The target was a PAS fold protein from an unclassified Synechococcus, possibly a single domain of it: MENLLSLVVNATDNCIYVKDRDLRFLFVNSAVSRLYEADAESMIGKSDIDFIAPEQSALFNEADRRVIDSGVKECFRFEIEIKGVIYIAEDHKFPVMIDGSRCVAGIGVLTPKAG

The starting binder was a nanobody: QVQLQESGGGLVQAGGSLRLSCAASGSISSFLAMGWYRQAPGKEREFVAGITSFGSTNYADSVKGRFTISRDNAKNTVYLQMNSLKPEDTAVYYCAVRNINRLYGSFGNESDMDYWGQGTQVTVSS

Here is the predicted structure of the unmutated complex.
Amino acid sequence: MENLLSLVVNATDNCIYVKDRDLRFLFVNSAVSRLYEADAESMIGKSDIDFIAPEQSALFNEADRRVIDSGVKECFRFEIEIKGVIYIAEDHKFPVMIDGSRCVAGIGVLTPKAG
Amino acid sequence: QVQLQESGGGLVQAGGSLRLSCAASGSISSFLAMGWYRQAPGKEREFVAGITSFGSTNYADSVKGRFTISRDNAKNTVYLQMNSLKPEDTAVYYCAVRNINRLYGSFGNESDMDYWGQGTQVTVSS
């Protein structure tokens, strides 16, 4: 039986994730699993480069590194094409302390770009 | 349309060096990824090296330590410095670019590249 937190974080279409200081996934919700077309358990311990284009993984990880290094949250907004559709992406990244280590968590919102 | 012009190919003795260039022009704003593929006679075209607009590089195992890719974003130009050349490096070298910001893709997958050059011959004699 899933607990309440799991039910809530998986009910949204927004991507929710946590990465450790080496930028490996500690947690992904079902929205991230659908986006990366990979099972959530298989993503734990792996990085963006294992699932998505090199230039996108570099872009995301550069922002992840900035948040971890500075300890200051950022909203990272960009355009991206997914299966032929252009989206406006807003990725809200913020630091989180887990077992004494500064990690990065984020909530990503994708909105189809109006034509 | 995007046009890619490779240059710098030629004949070189084994152990020598060549530097390839690929300049992109036409209906472009910027390239997210640029890279090199090669095709030897009787073989399938294979990935050699790629570089993202953020400077991340990737190399085929057969060329690591010998080839270096770099780019000049202001000129939309990519360079491939090829050192310690071997006869096995003989091939037509193609420049390829990906211009659109896509979530999926990789340098090792030809179908993810949007535009291709005409190729430049590199011949390494023993």

Residues are numbered sequentially along each chain, without an antibody scheme. All structures and binding effects were computed, and none has been tested at the bench.

The site lay between the target's helices and a neighboring strand. On the helical side, binder Leu32, Thr52 and Arg98 met target Glu55, while binder Phe54 rested on Leu59. The nanobody's CDR3 followed the strand at target Glu79 to Glu81 and set its Leu103 among the target's Leu35, Ile52, Ile80 and Ile82. Each step changed the binder, starting from the incumbent, the best design up to that point.

## Step 1: Phe54Leu, Asn101Met

Phe54, in CDR2, lay against target Leu59. Asn101, in CDR3, hydrogen-bonded to target Gln56 and the strand backbone and touched Ile80. Replacing both was predicted to give much tighter binding, and this became the incumbent.

Leu54 spanned target Ala58, Leu59 and Glu62. Met101 paired its backbone with the strand and extended its reach to target Leu59, Phe60 and Phe78. A flexible, nonpolar side chain probably suited that hydrophobic groove better than a short amide, though neither change was tried alone.

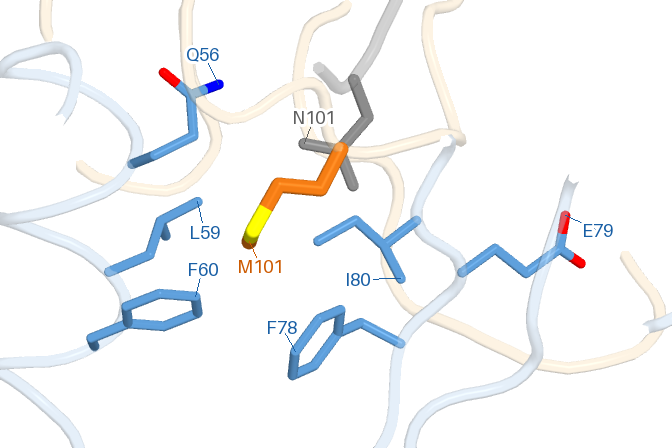
Asn101Met (old side chain gray, new orange) among target Gln56, Leu59, Phe60, Phe78 and Ile80 (blue). These views use one predicted model apiece and draw its polar contacts as dashes; the description keeps to bonds found in a majority of the models.

## Step 2: Leu54Trp, Arg102Leu

Leu54 touched target Ala58, Leu59 and Glu62, and CDR3's Arg102 formed a salt bridge with target Glu81. The variant ranked far lower and was dropped. It could not be placed reliably, so any explanation is tentative: the indole may have crowded the helix, and leucine could not pair with a carboxylate.

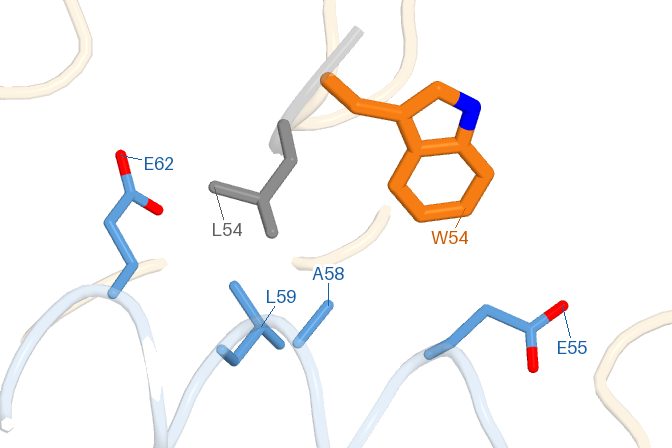
Leu54Trp beside target Glu55, Ala58, Leu59 and Glu62.

## Step 3: Ser53Tyr, Tyr104Asn, Gly108Asp

Ser53 of CDR2 only grazed target Leu59. In CDR3, Tyr104 leaned on target Ile52 and Gly108 had no lasting partner. The trio was computed to be favorable and was carried forward.

Tyr53 covered target Ala58 and Leu59 and hydrogen-bonded to Glu62 and, through its backbone, Glu55. A ring with a polar tip plausibly fitted this partly greasy, partly acidic surface. But Asn104 also bonded to target Glu37, and binder Ser29 engaged the backbone of target Arg77, so the credit cannot be assigned. Asp108 stayed unengaged.

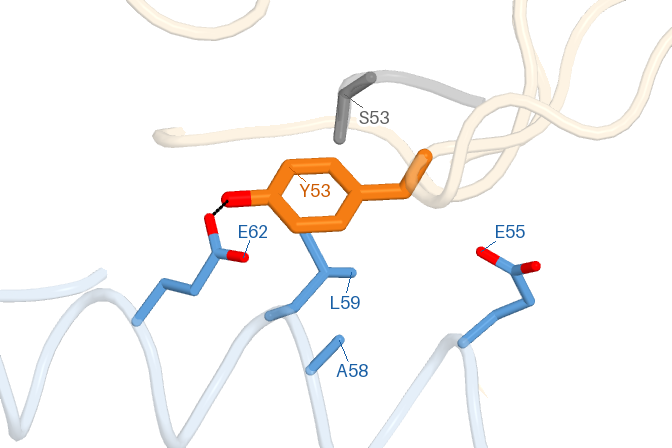
Ser53Tyr with target Glu55, Ala58, Leu59 and Glu62.

## Step 4: Thr52Ser, Gly105Ala

CDR2's Thr52 hydrogen-bonded to target Glu55, while Gly105 in CDR3 made no steady contact. The ranking was essentially unchanged, and the incumbent stayed. Ser52 still touched Glu55 without the hydrogen bond, Ala105 found no partner, and binder Asn104 lost target Glu37. Neither lost bond seemed essential.

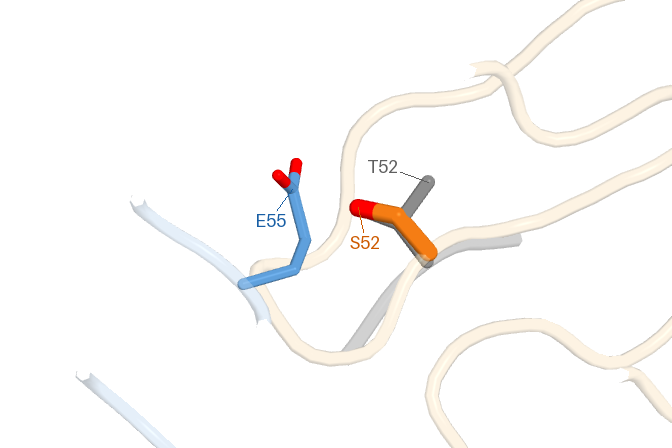
Thr52Ser next to target Glu55.

## Step 5: Ser27Asp, Leu54Pro

Ser27 in CDR1 brushed target Arg77. Leu54 by now sat on target Pro54, Glu55 and Ala58, with a backbone hydrogen bond to Glu55. These changes were expected to hurt and were not kept.

Asp27 formed no stable pair with the arginine. The binder's new proline moved to target Leu59 and Glu62 and lost the backbone bond, perhaps because proline has no amide hydrogen to donate.

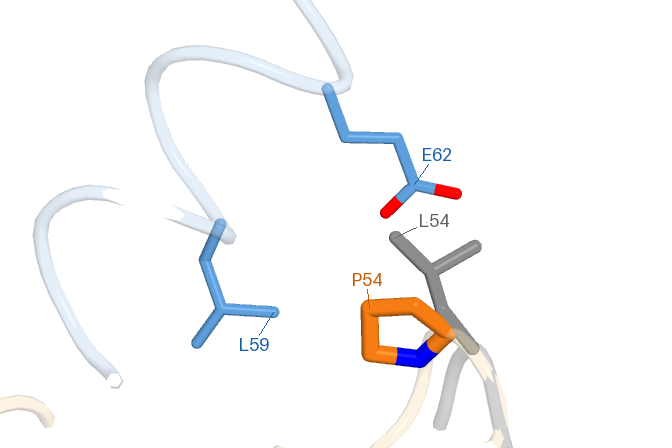
Leu54Pro near target Leu59 and Glu62, with the old binder laid onto the new pose.

## Step 6: Leu54Pro, Arg102Lys, Leu103Pro

Leu54 lay on the helix at target Glu55, Arg102 paired with target Glu81, and Leu103 occupied a pocket of target Leu35, Tyr36, Ile52 and Ile80. The result ranked far lower, with no dependable binding pose, and was discarded. Lysine preserved the charge, but the prolines may have distorted both loops.

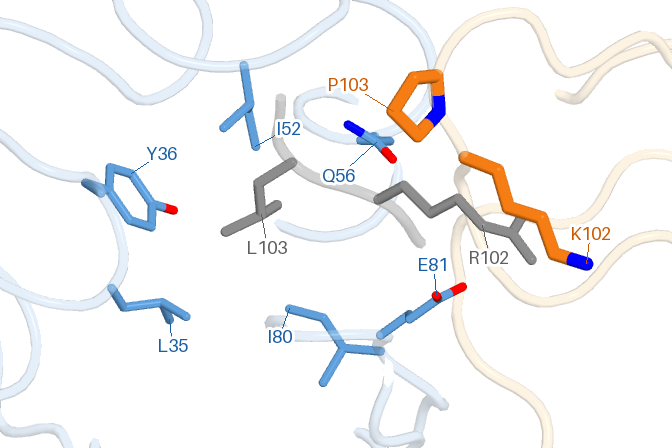
Leu103Pro and Arg102Lys laid onto the incumbent's pose, near target Leu35, Tyr36, Ile52, Ile80 and Glu81.

## Step 7: Ser30Val, Leu54Met

CDR1's Ser30 touched target Phe76, and Leu54 covered target Pro54, Glu55 and Ala58. Weaker binding was predicted, so the incumbent stood. Val30 added target Leu59, whereas Met54 kept the backbone bond but left Pro54. Binder Leu32 and Thr52 also stopped packing against Glu55, suggesting a looser seat on the helix.

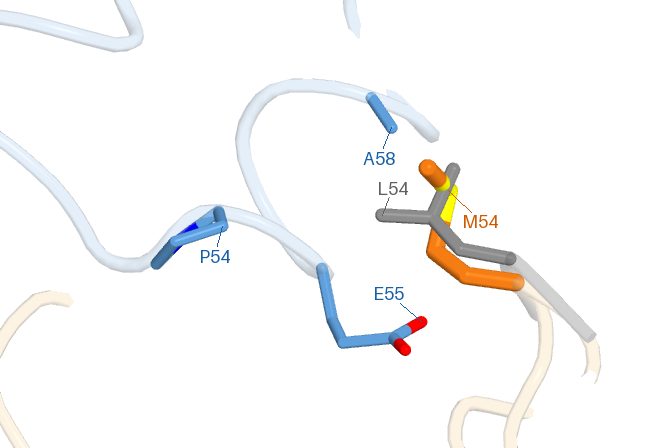
Leu54Met against target Pro54, Glu55 and Ala58.

## Step 8: Ser29Leu, Leu32Tyr

Both sites were in CDR1: Ser29 hydrogen-bonded to the backbone of target Arg77, and Leu32 nestled against target Glu55, Gln56 and Leu59. This pair was computed to be strongly unfavorable and was rejected.

Leu29 touched target Arg77 and Phe78 without hydrogen bonds, and Tyr32 retained only Leu59. Binder Tyr53 lost some packing too, as though the larger residues held the loops off the helix.

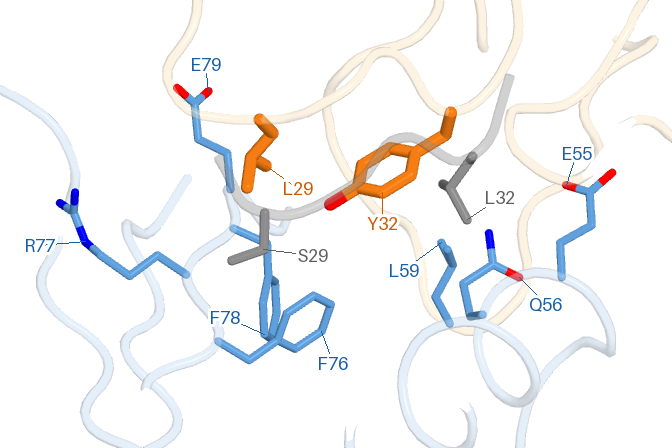
Leu32Tyr and Ser29Leu with target Glu55, Gln56, Leu59, Arg77 and Phe78.

## Step 9: Tyr53Arg, Leu103Val

Tyr53 lay across target Ala58, Leu59 and Glu62, and Leu103 filled its hydrophobic pocket. The variant ranked lower and was set aside. Arg53 gained a salt bridge to Glu62 but gave up Ala58, while the shorter Val103 fell short of target Ile80. The new charge pair apparently did not repay the losses.

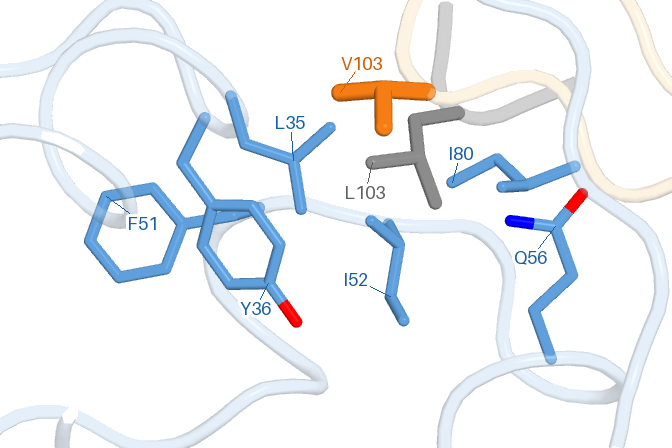
Leu103Val among target Leu35, Tyr36, Ile52 and Ile80.

## Step 10: Leu32Val, Leu103Ile

Leu32 met target Glu55, Gln56 and Leu59, and Leu103 met target Leu35, Tyr36, Ile52 and Ile80. Conservative as they were, the changes were expected to reduce affinity sharply, and neither was retained.

Ile103 kept the same partners, but Val32 scarcely reached its own. Lost reach at position 32 was the visible suspect, though branching near the backbone might have spoiled either fit.

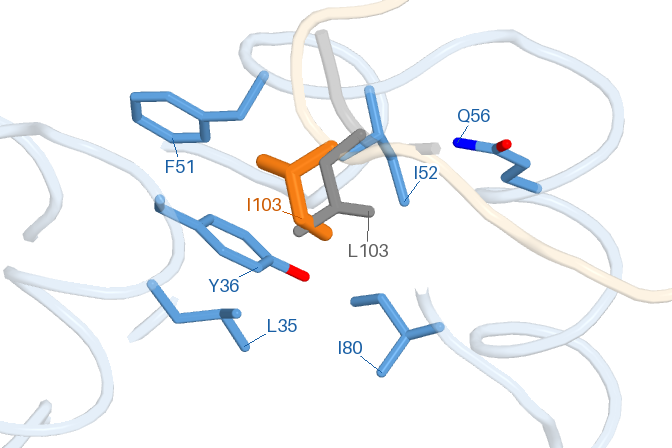
Leu103Ile with target Leu35, Tyr36, Ile52 and Ile80.

## Step 11: Ser30Leu, Tyr53Trp, Tyr115His

Ser30 touched target Phe76, Tyr53 bonded to target Glu55 and Glu62, and CDR3's Tyr115 bonded to target Glu79 and Lys113. Predicted binding was much weaker, leaving the incumbent in place.

The nanobody shifted on the target. Leu30 stayed on Phe76, Trp53 kept only Leu59, and His115 disengaged. Losing both tyrosines' hydrogen bonds may have mattered more than any added bulk.

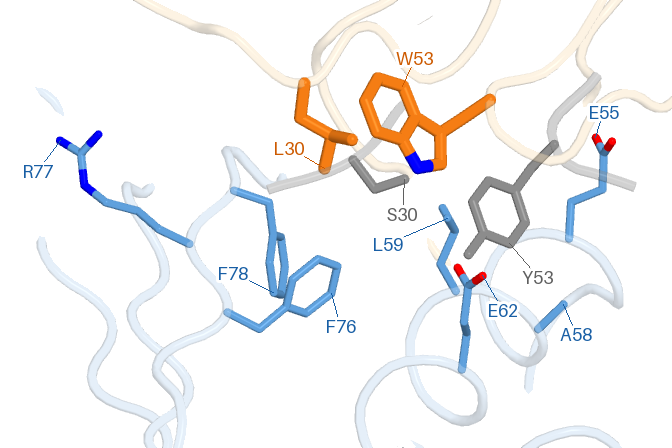
Tyr53Trp and Ser30Leu near target Glu55, Ala58, Leu59, Glu62 and Phe76.

## Step 12: Tyr53Gln, Leu103Met

Tyr53 gripped the target helix from Glu55 to Glu62, while Leu103 sat in the pocket. The design ranked far lower and went no further. The pose moved, Gln53 made no lasting contact, and Met103 lost target Leu35 and Ile80. Two flexible chains probably failed to reproduce the shapes they replaced.

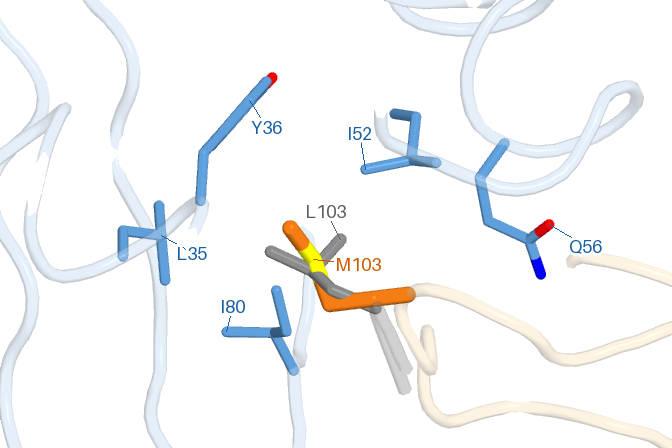
Leu103Met beside target Leu35, Tyr36, Ile52 and Ile80.

## Step 13: Gly105Ala, Ser106Arg

Neither of these CDR3 residues had a steady contact with the target. Changing them was expected to help, and the variant became the incumbent.

Ala105 just grazed target Ala53, and Arg106 had no stable partner, so their own contacts did not explain the gain. Elsewhere, binder Ile28 picked up target Arg77 and Ile88, and binder Ser29 exchanged its Arg77 bonds for packing on Phe78. The effect may have been indirect, through loop shape or charge.

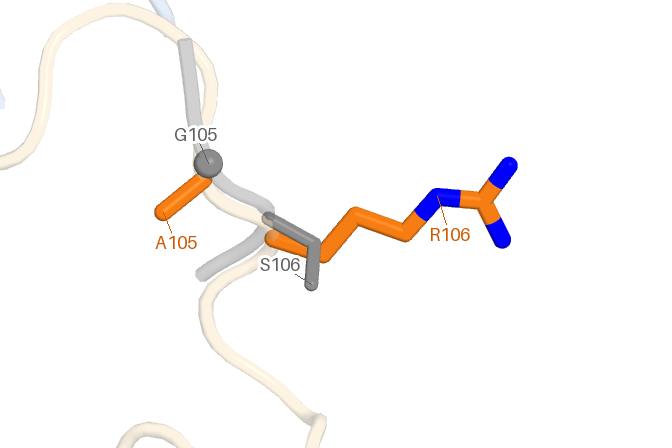
Ser106Arg and Gly105Ala, with no target residue close enough to be drawn.

## Step 14: Leu32Gln, Leu103Met

Leu32 still rested on target Glu55, Gln56 and Leu59, and Leu103 remained in its pocket. The pair was computed to be highly unfavorable and was dropped. Gln32 hydrogen-bonded to Gln56 but left Glu55, and Met103 again missed target Leu35 and Ile80. A polar bond seemed a poor trade for close nonpolar packing.

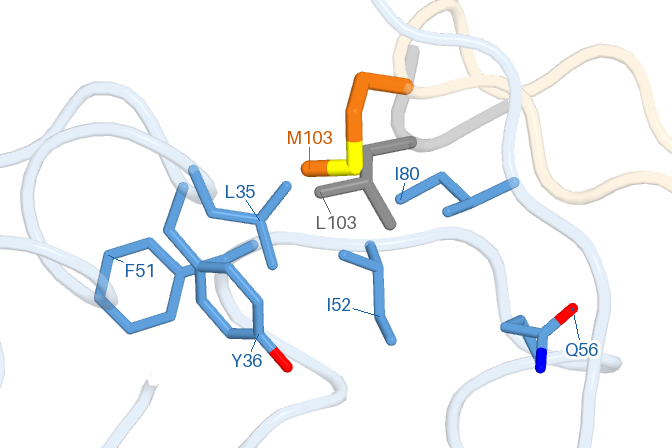
Leu103Met in the pocket of target Leu35, Tyr36, Ile52 and Ile80.

## Step 15: Ser29Lys, Leu103Phe

Ser29 lay against target Phe78, and Leu103 reached from target Leu35 to Ile80. This variant was predicted to bind more weakly and was not adopted.

Phe103 kept every pocket contact and added target Phe60, but Lys29 only skimmed target Arg77. Like charges may have repelled there, so the phenylalanine was not necessarily at fault.

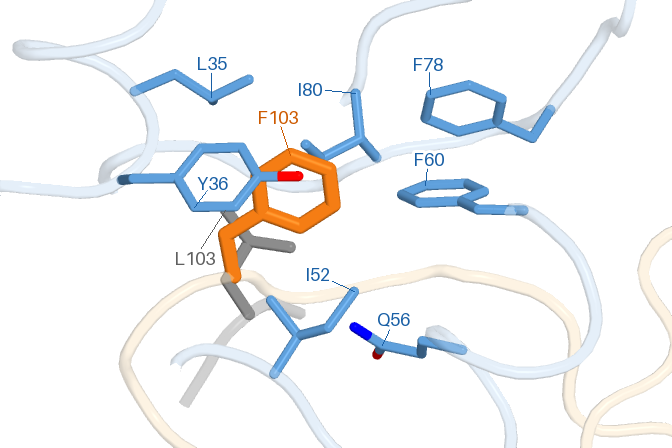
Leu103Phe among target Leu35, Tyr36, Ile52, Phe60 and Ile80.

## Step 16: Thr52Arg, Arg102Tyr

Thr52 hydrogen-bonded to target Glu55, and Arg102 held its salt bridge with target Glu81. The changes ranked lower, and the incumbent remained. Arg52 formed a salt bridge with Glu55, while Tyr102 offered Glu81 a neutral hydrogen bond. Positive charge may have been worth more beside the strand, although CDR1's contacts also rearranged.

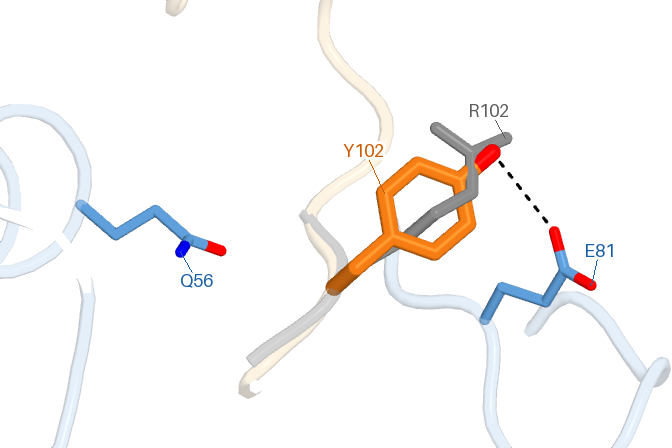
Arg102Tyr with target Gln56 and Glu81.

## Step 17: Leu32Tyr, Ile100Asp

Leu32 touched the helix around target Gln56, and CDR3's Ile100 lay over target Glu79, Ile80, Glu81 and Ile86. A large loss of affinity was predicted, and the variant was rejected. No convincing pose emerged. Aspartate would have placed a negative charge between two glutamates, and tyrosine may again have fitted poorly.

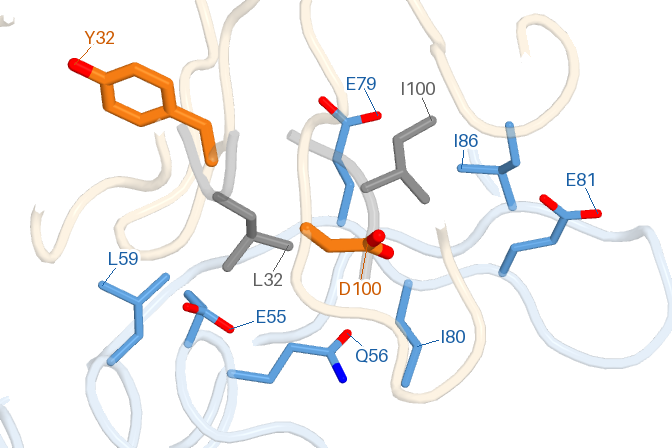
Ile100Asp and Leu32Tyr laid onto the incumbent's pose, near target Gln56, Leu59, Glu79, Glu81 and Ile86.

## Step 18: Leu32Tyr, Leu103Ser

Leu32 packed against the target helix and Leu103 into the pocket. Their replacement was expected to hurt badly and was not kept. The modeled complex was too uncertain to read, but a small polar serine would presumably have left the pocket underfilled.

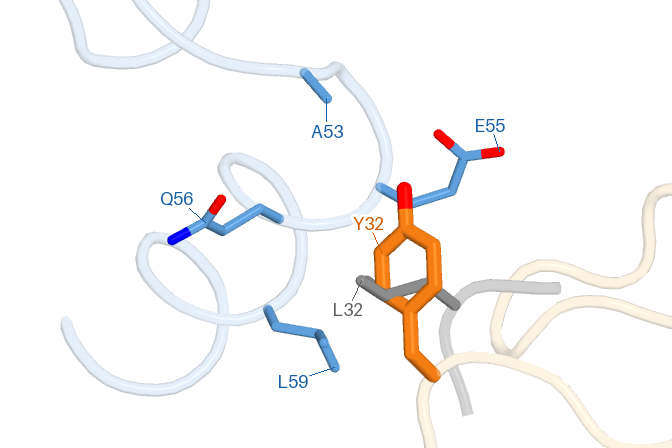
Leu32Tyr near target Ala53, Glu55, Gln56 and Leu59.

## The resulting design

The best design came from step 13. It ranked far higher than the start and had a confidently predicted interface. It carried Ser53Tyr, Phe54Leu, Asn101Met, Tyr104Asn, Gly105Ala, Ser106Arg and Gly108Asp: QVQLQESGGGLVQAGGSLRLSCAASGSISSFLAMGWYRQAPGKEREFVAGITYLGSTNYADSVKGRFTISRDNAKNTVYLQMNSLKPEDTAVYYCAVRNIMRLNARFDNESDMDYWGQGTQVTVSS

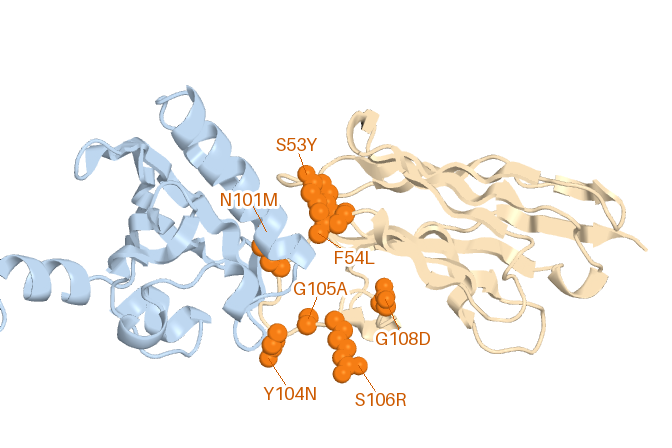
The final complex, with the target pale blue, the binder pale orange and side chains that differ from the start as orange spheres.

## What the target wants

The predictions favored well-fitted hydrophobic side chains between the target's helices and strand, though changes always came in groups and individual preferences remain inferences. In CDR3, that meant Met101 reaching target Leu59, Phe60 and Phe78, and Leu103 filling the pocket of target Leu35, Tyr36, Ile52 and Ile80. Beside them, nonpolar Ile100 covered the strand and positive Arg102 paired with target Glu81.

Along the helix from target Pro54 to Glu62, the models favored binder leucines at 32 and 54, a small hydroxyl-bearing residue at 52, and Tyr53 for both its ring and its bond to Glu62. Binder Ile28 and a small Ser29 completed the interface at target Phe78.

The predictions argued against prolines at binder positions 54 and 103, an acid at 100, bulk at 29, and removing the charge at 102. Every variant that replaced Leu32, Tyr53 or Leu103 ranked lower, even when it gained a hydrogen bond or salt bridge.